# Nanobody recognition of a Vibrio DUF1488 domain-containing protein

Target sequence: MNQSVLFSDMKTWDEQRQSIYFTAQQGGALIDCWINKAGLEALSQKPVLDGPQAIQRFEECRFDIEDLAQEQIEDEAYNEAGEIEVIISLA

Starting nanobody (VHH) sequence: EVQLQASGGGLVQAGGSLRLSCAASRSSVKLILFGWYRQAPGKQRELVASIMRYSPPFYPDSVKGRFAISRDNAENTVYLQMNSLKPEDTAVYYCNTYTSRGDEFWGQGTQVTVSS

Structure prediction before any mutation:
């Protein structure tokens, strides 16, 4: 059986990390996920000037962000802290 | 290692249309974002369209309403329909993609020349 990945409706802008925190759940386990300012700007092709804009950019690209996070979860691509970091760079 | 092959460029009169194609080689990772860029002599490369799997396509104002990007996920191919072409659209057009792992790959360019 496929182990479904489900995403919470809640997301929070972290000013120090310049990233949005969101969570996924797989088989009852909670998974901490992040997408930074650069990733939001890359996906949306719009600037991220503050927390409210970051949330708006996230919502505009929500399904694509979750698809990326799900792929990394399925590939077990956790960082040293056991988190998923969704990184996209248009350089 | 994704290989991209762009095609469909050529010479066209102002007001005309062209359709570019960019075929990606098969890959074990998902291709998430495709982009079309162009670069005219003496100018910086600029994005003209991008498309993800779910979200609506993005276009800068300079081409909005004239260009349309689409993708065929089954064929790993992205298209750029360019209508109402102007001499200022003359450039080498490049496609790129980003994988679900954040890797970026570029195709070779295809020349588009719009005569007045």
């Amino acid at each position: 059986m496929n182990q479904s990945v489900l995403f919470s409706d809640m997301k929070t802008w972290d000013e120090q990390r310049q990233s949005i925190y969101f969570t996924a759940q797989q088989g009852g386990a909670l998974i901490d996920c992040w997408i930074n300012k650069a990733g939001l700007e890359a996906l949306s092709q719009k600037p991220v000037l503050d927390g409210p804009q970051a949330i708006q950019r996230f919502e505009e690209c929500r399904f694509d962000i979750e698809d990326l996070a799900q792929e990394q979860i399925e590939d077990e691509a956790y960082n040293e802290a056991g988190e998923i970091e969704v990184i996209i760079s248009l350089a | 290692e994704v290989q991209l092959q762009a095609s469909g460029g050529g010479l066209v009169q102002a007001g005309g249309s062209l359709r570019l194609s960019c075929a990606a080689s098969r890959s074990s990772v998902k291709l998430i974002l495709f982009g079309w860029y162009r670069q005219a002599p003496g100018k910086q490369r600029e994005l003209v369209a991008s498309i993800m799997r779910y979200s609506p396509p993005f276009y800068p104002d300079s081409v909005k309403g004239r260009f349309a990007i689409s993708r065929d996920n089954a064929e790993n191919t992205v298209y750029l329909q360019m209508n109402s072409l102007k001499p200022e659209d003359t450039a080498v057009y490049y496609c790129n993609t980003y994988t679900s792992r954040g890797d970026e790959f570029w195709g070779q360019g295809t020349q588009v020349t719009v005569s007045s």

The site on this Vibrio protein combined helices and loops. Target residues D64, D67 and E71 formed an acidic helical surface beside the nonpolar F63 and L68. Target L43, Q45 and the terminal stretch from I87 to A91 extended the site. The starting binder engaged it through all three complementarity-determining regions (CDRs). Both chains are numbered sequentially, without an antibody numbering scheme.

No experiments were involved: all structures and binding effects were computational predictions. Each trial modified the best design so far, called the baseline, and mutations were carried forward only when they improved on it.

## 1. Y54R

With Y54R in CDR2, the binder was predicted to underperform the baseline. The tyrosine had rested against target F63, D64 and D67, with a backbone hydrogen bond to D64. The arginine variant could not be placed reliably, suggesting that a complementary charge was no substitute for aromatic packing.

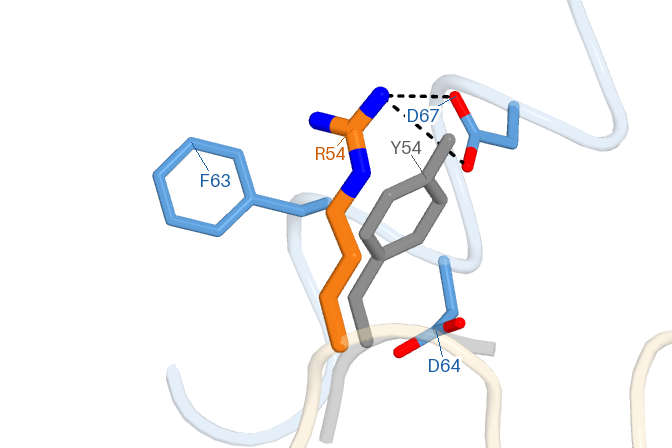
Y54R beside target F63, D64 and D67, with the old side chain gray, the new one orange and target residues blue. The close-ups each come from a single predicted structure, whose polar contacts are dashed; the text counts only contacts that most of the models share.

## 2. L33V

Relative to the baseline, L33V in CDR1 seemed to leave predicted complex formation unaffected. Leucine had made no steady contact, and valine only grazed target A42, L43 and Q45. Binder F58 gained packing against target K46, while binder R53 lost its salt bridge to target D67 and binder Y98 lost its contacts with target S89.

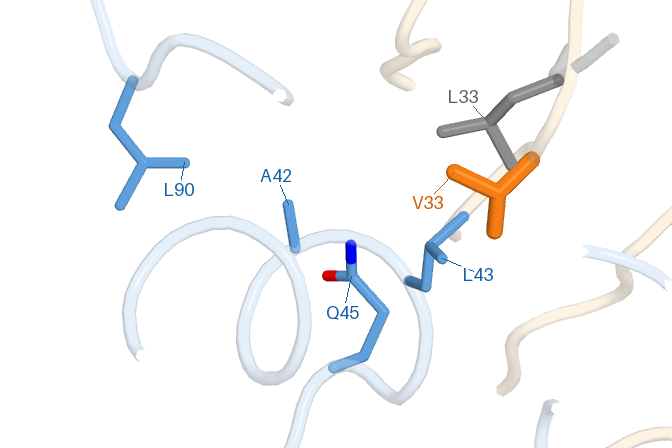
L33V with target A42, L43, Q45 and L90.

## 3. S50K and S100K

This trial examined S50K and S100K together, and the prediction was reduced binding. In CDR2, S50 had only brushed target Q45; in CDR3, S100 had packed against target E71 and made a backbone hydrogen bond to Q72. No dependable complex emerged, and the effects of the two lysines could not be separated.

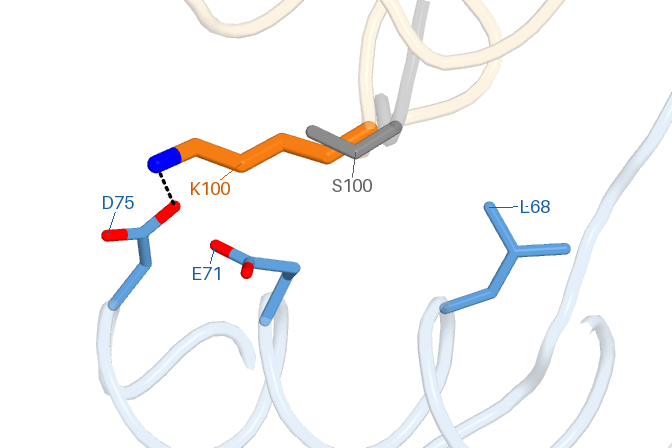
S100K with target L68, E71 and D75.

## 4. S100V

The binder carrying S100V roughly matched the baseline in predicted binding. Valine retained the packing against target E71 and reached L68, but lacked the backbone hydrogen bond to Q72. The added nonpolar contact may have offset the lost polar one.

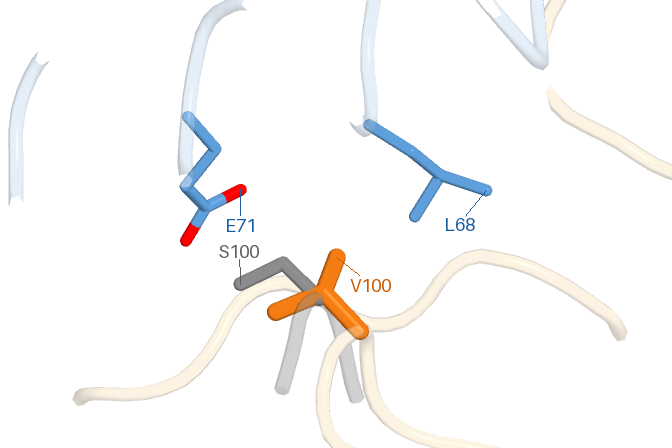
S100V beside target L68 and E71.

## 5. M52H

In the M52H variant, the modelled association was weaker than in the baseline. This CDR2 methionine had lain against target L43, C61 and D64, whereas histidine left the binding arrangement uncertain. A shorter, more polar side chain was probably ill suited to that partly hydrophobic surface.

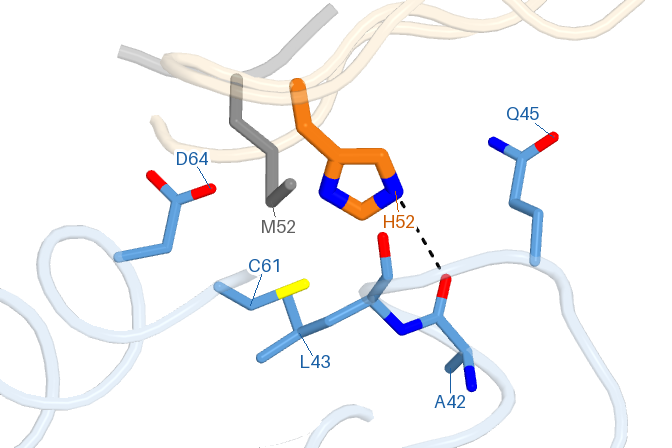
M52H among target A42, L43, Q45, C61 and D64.

## 6. S100D

With S100D in place, the binder was predicted to fall short of the baseline. Serine had contacted target E71 and Q72, but the aspartate variant had no well-defined placement. Repulsion between the new carboxylate and target E71 was a plausible cause.

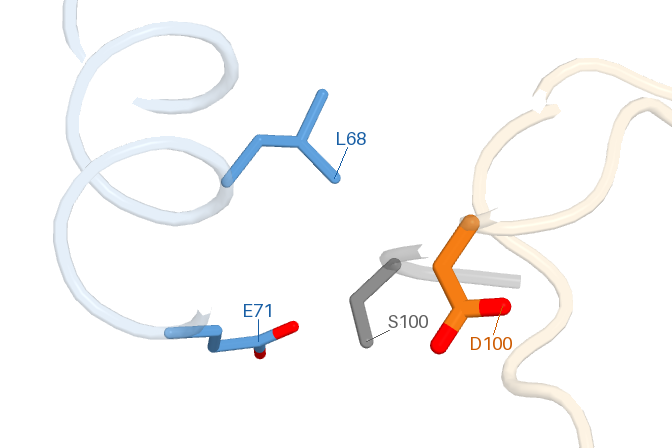
S100D beside target L68 and E71.

## 7. R101K

Compared with the baseline, R101K in CDR3 appeared to leave computed complex formation about the same. Lysine preserved the salt bridge to target D75, though not arginine's packing against it, so either cation seemed adequate. Binder S100 gained a hydrogen bond to target E71, while binder Y98 lost its contacts with target S89.

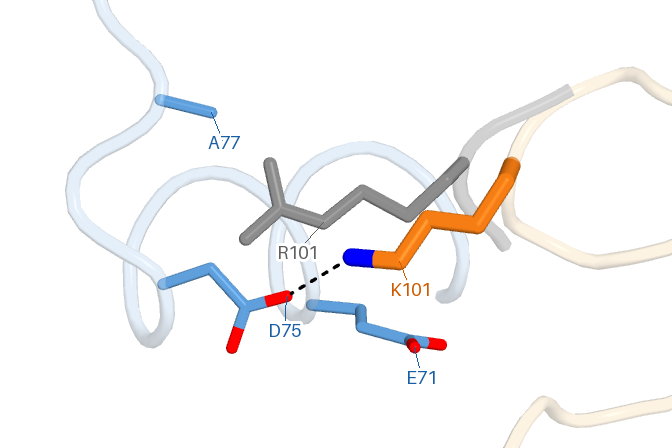
R101K with target E71, D75 and A77.

## 8. Y54H

For Y54H, the prediction was reduced binding. Tyrosine's packing against target F63, D64 and D67 gave way to a complex that could not be modelled with confidence. Aromatic character alone was apparently insufficient when the ring was smaller and more polar.

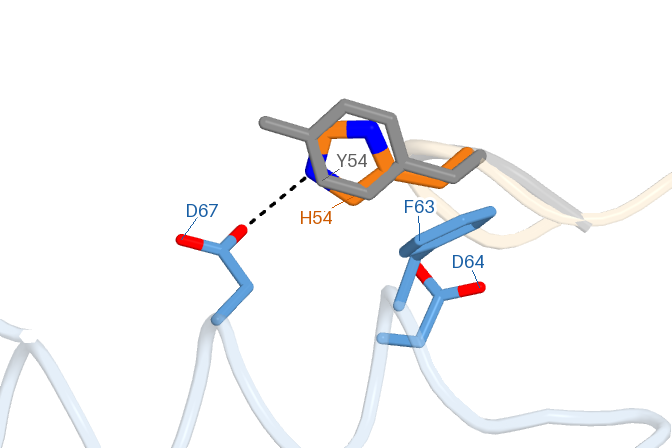
Y54H beside target F63, D64 and D67.

## 9. Y98R

The binder bearing Y98R in CDR3 underperformed the baseline in predicted binding. Tyrosine had lain along target I88, S89 and L90 and hydrogen-bonded to the S89 backbone. Arginine yielded no reliable arrangement, perhaps because its charged tip suited this largely nonpolar stretch poorly.

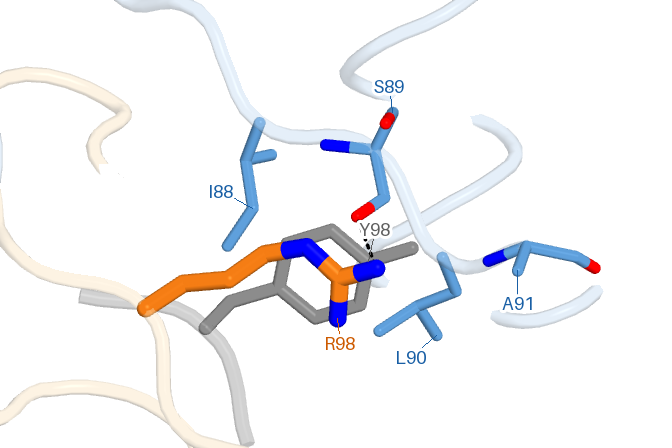
Y98R with target I88, S89, L90 and A91.

## 10. S100M

In the S100M variant, the predicted association was about as strong as in the baseline. Like valine, methionine packed against target L68 and E71 without serine's backbone hydrogen bond to Q72. Binder Y98 also lost its contacts with target S89. The extra nonpolar bulk brought no net benefit, and the starting design remained the baseline.

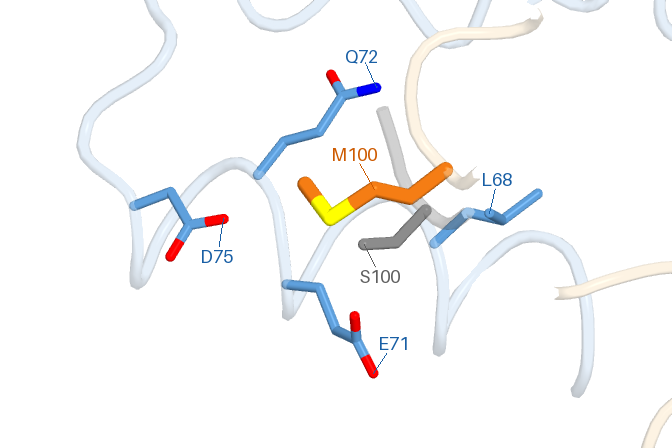
S100M with target L68, E71, Q72 and D75.

## 11. M52W and Y54F

With M52W and Y54F in place, the binder was predicted to outperform the baseline. Tryptophan kept methionine's packing against target L43 and D64, exchanged C61 for I88, and added a hydrogen bond to the L43 backbone. Phenylalanine reproduced tyrosine's contacts with target F63, D64 and D67, suggesting that the hydroxyl was dispensable.

Elsewhere, binder S100 traded its backbone hydrogen bond to target Q72 for a hydrogen bond to E71. Binder L47 lost its packing against target Q45, and binder S55 its hydrogen bond to the target E60 backbone. The indole's broad face and hydrogen-bond donor offered a possible explanation for the gain, but neither mutation was tested alone. Both entered the baseline.

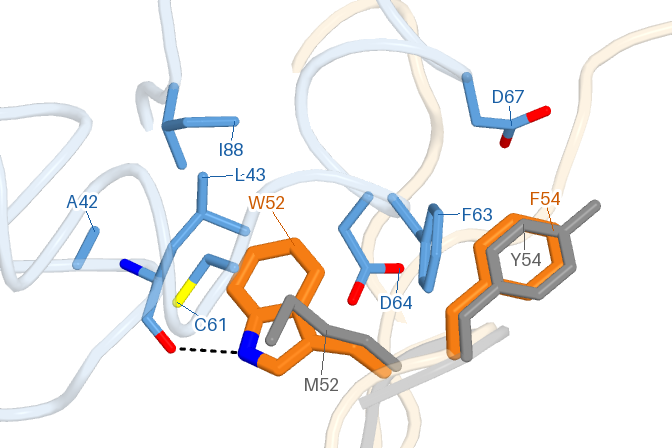
M52W and Y54F among target L43, C61, F63, D64, D67 and I88.

## 12. P56R

Relative to the new baseline, P56R in CDR2 seemed to disfavor modelled complex formation. Proline had no steady contact with the target and the variant could not be positioned reliably, so contacts did not explain the result. Proline's restricted backbone may have helped to shape the loop.

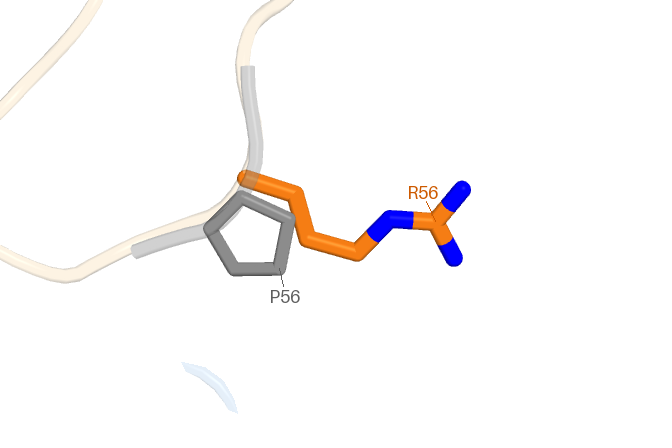
P56R, with no target residue close enough to be drawn.

## 13. E104T

The next trial examined E104T in CDR3, and the prediction was enhanced binding. Glutamate had scarcely reached target A91, whereas threonine packed against it. A compact, neutral side chain may have fitted better while also removing a negative charge near an acidic target. E104T was carried forward.

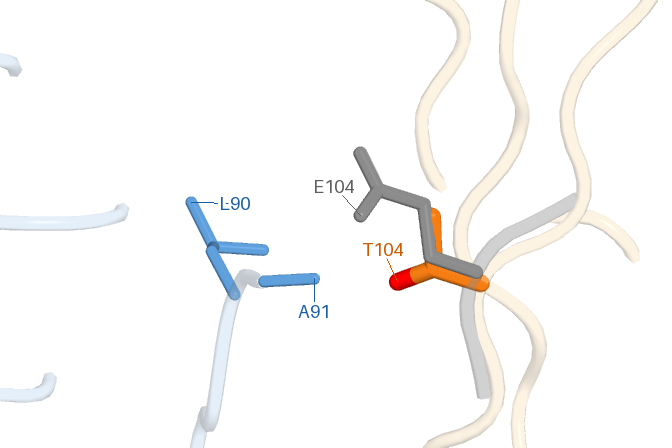
E104T beside target L90 and A91.

## 14. Y98R

Carrying Y98R on this updated background, the binder fell far below the baseline in predicted binding. Tyrosine had retained its contacts with target I88, S89 and L90, and arginine again gave no trustworthy complex. The gains elsewhere had apparently not made the tyrosine expendable.

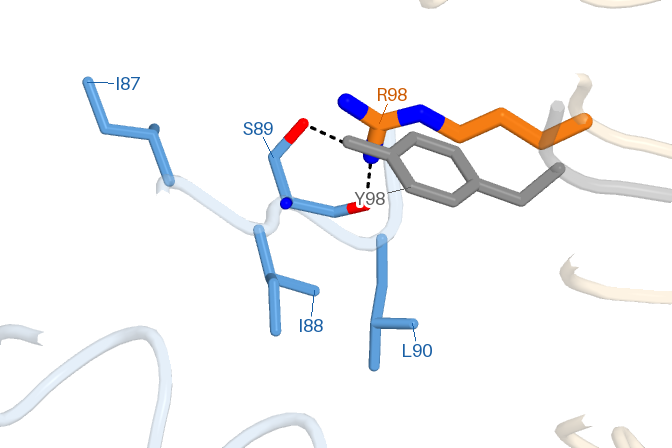
Y98R with target I87, I88, S89 and L90.

## 15. Y98E

In the Y98E variant, the computed association was far weaker than in the baseline. The ring that had covered target I88 and L90 was gone, and the binder's placement became uncertain. Since both charges fared poorly, the likely problem was exchanging a broad packing surface for a group that is costly to remove from water.

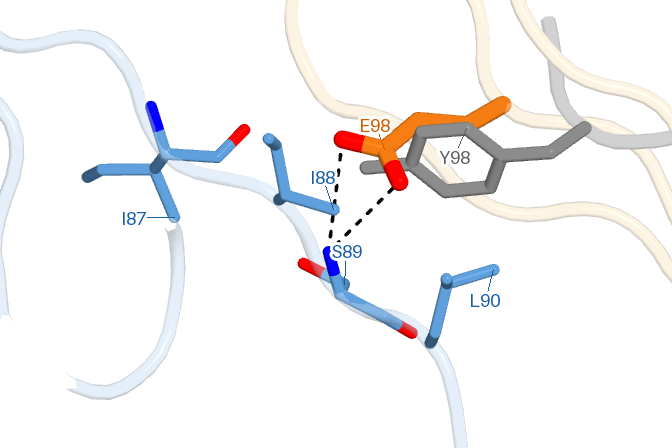
Y98E with target I87, I88, S89 and L90.

## 16. Y98P

With Y98P in place, the binder was predicted to underperform the baseline by a wide margin. No convincing bound arrangement emerged. Proline lacked tyrosine's reach toward target I88 and L90 and had no donor for the S89 backbone; it may also have distorted CDR3.

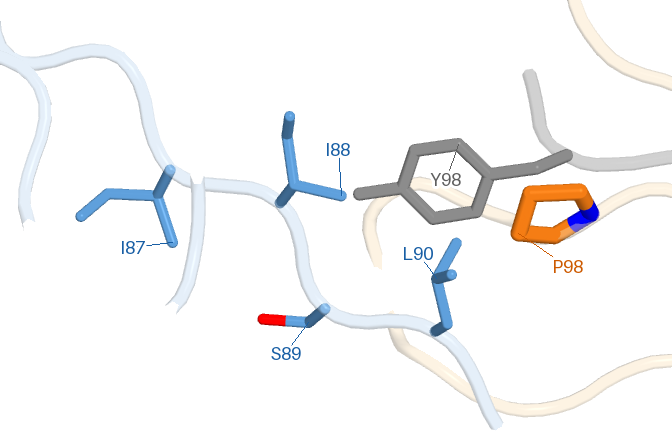
The Y98P variant laid onto the earlier design's pose, with target I87, I88, S89 and L90.

## 17. Y98S

Against the baseline, Y98S appeared to disfavor predicted complex formation. Serine only skimmed target L90, losing the packing against I88 and S89 and the hydrogen bond to the S89 backbone. A hydroxyl seemed insufficient without a ring to carry it to the target.

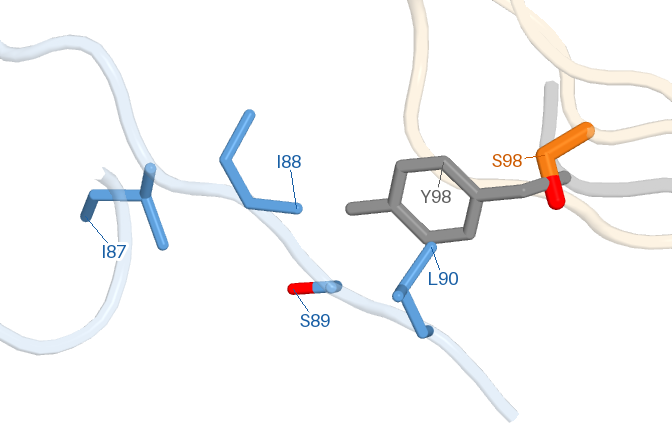
Y98S with target I87, I88, S89 and L90.

## 18. R53H

For R53H in CDR2, the prediction was reduced binding. Histidine kept the backbone hydrogen bond to target D64 but lost the salt bridge to D67, and binder S100 lost its hydrogen bond to target E71. Removing a positive charge near the acidic helix was the likely cost. That charge may have mattered more than the particular salt bridge, which L33V had also broken without a clear penalty.

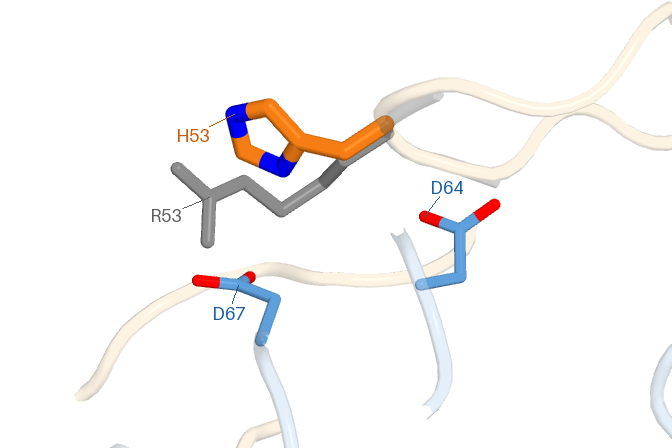
R53H beside target D64 and D67.

## 19. I32K

The binder carrying I32K in CDR1 far outperformed the baseline in predicted binding. Isoleucine had only packed against target L68; lysine kept that contact and added salt bridges to D67 and E71. Binder K30 gave up its own bridges to those acids, while binder R53 gained packing against target D67.

The bridges had thus moved from one lysine to another. Position 32 may have been the better place for them, since its hydrocarbon chain could rest on target L68 while its amino group met both carboxylates. The added positive charge may also have helped. I32K was retained.

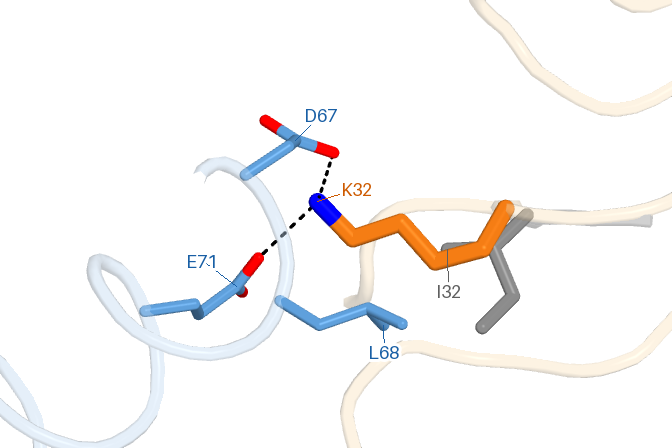
I32K beside target D67, L68 and E71.

## The resulting design

The best design combined I32K, M52W, Y54F and E104T. It had a confidently modelled interface and was predicted to bind far better than the starting nanobody.

Final sequence: EVQLQASGGGLVQAGGSLRLSCAASRSSVKLKLFGWYRQAPGKQRELVASIWRFSPPFYPDSVKGRFAISRDNAENTVYLQMNSLKPEDTAVYYCNTYTSRGDTFWGQGTQVTVSS

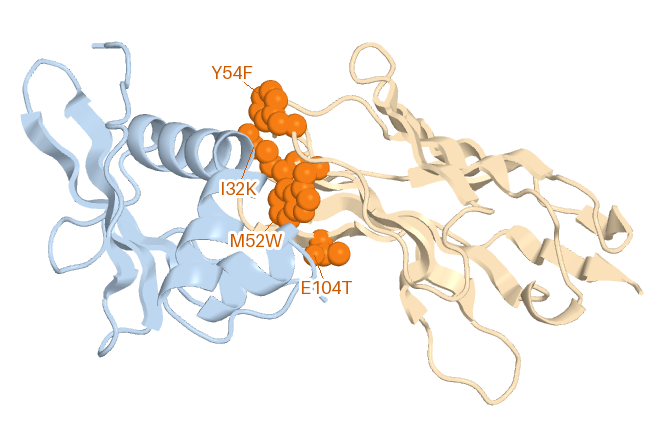
The whole final complex, with the target pale blue, the binder pale orange and side chains that differ from the start as orange spheres.

## What the target asks of a binder

The predictions favored well-placed positive charge against the acidic helix: binder K32 pairing with target D67 and E71, and binder R53 with target D67. Charge was not a general remedy, since arginine at binder positions 54, 56 or 98 and paired lysines at 50 and 100 all reduced predicted binding.

They also favored large aromatic side chains at binder positions 52, 54 and 98. W52 spanned target L43, D64 and I88, and F54 lay against target F63, D64 and D67; these two were supported only as a pair, and histidine was disfavored at either position. Binder Y98 joined packing against target I88 and L90 with a hydrogen bond to the S89 backbone, and every replacement tried was predicted to weaken binding.

Around this core, binder S55 hydrogen-bonded to target D64, while binder L33 and F58 met target L90 and Q45, respectively. The predictions favored keeping binder P56 and tolerated valine at 33, valine or methionine at 100, and lysine at 101. They argued against acidic side chains at binder positions 98, 100 and 104, with threonine preferred at the last of these, against target A91.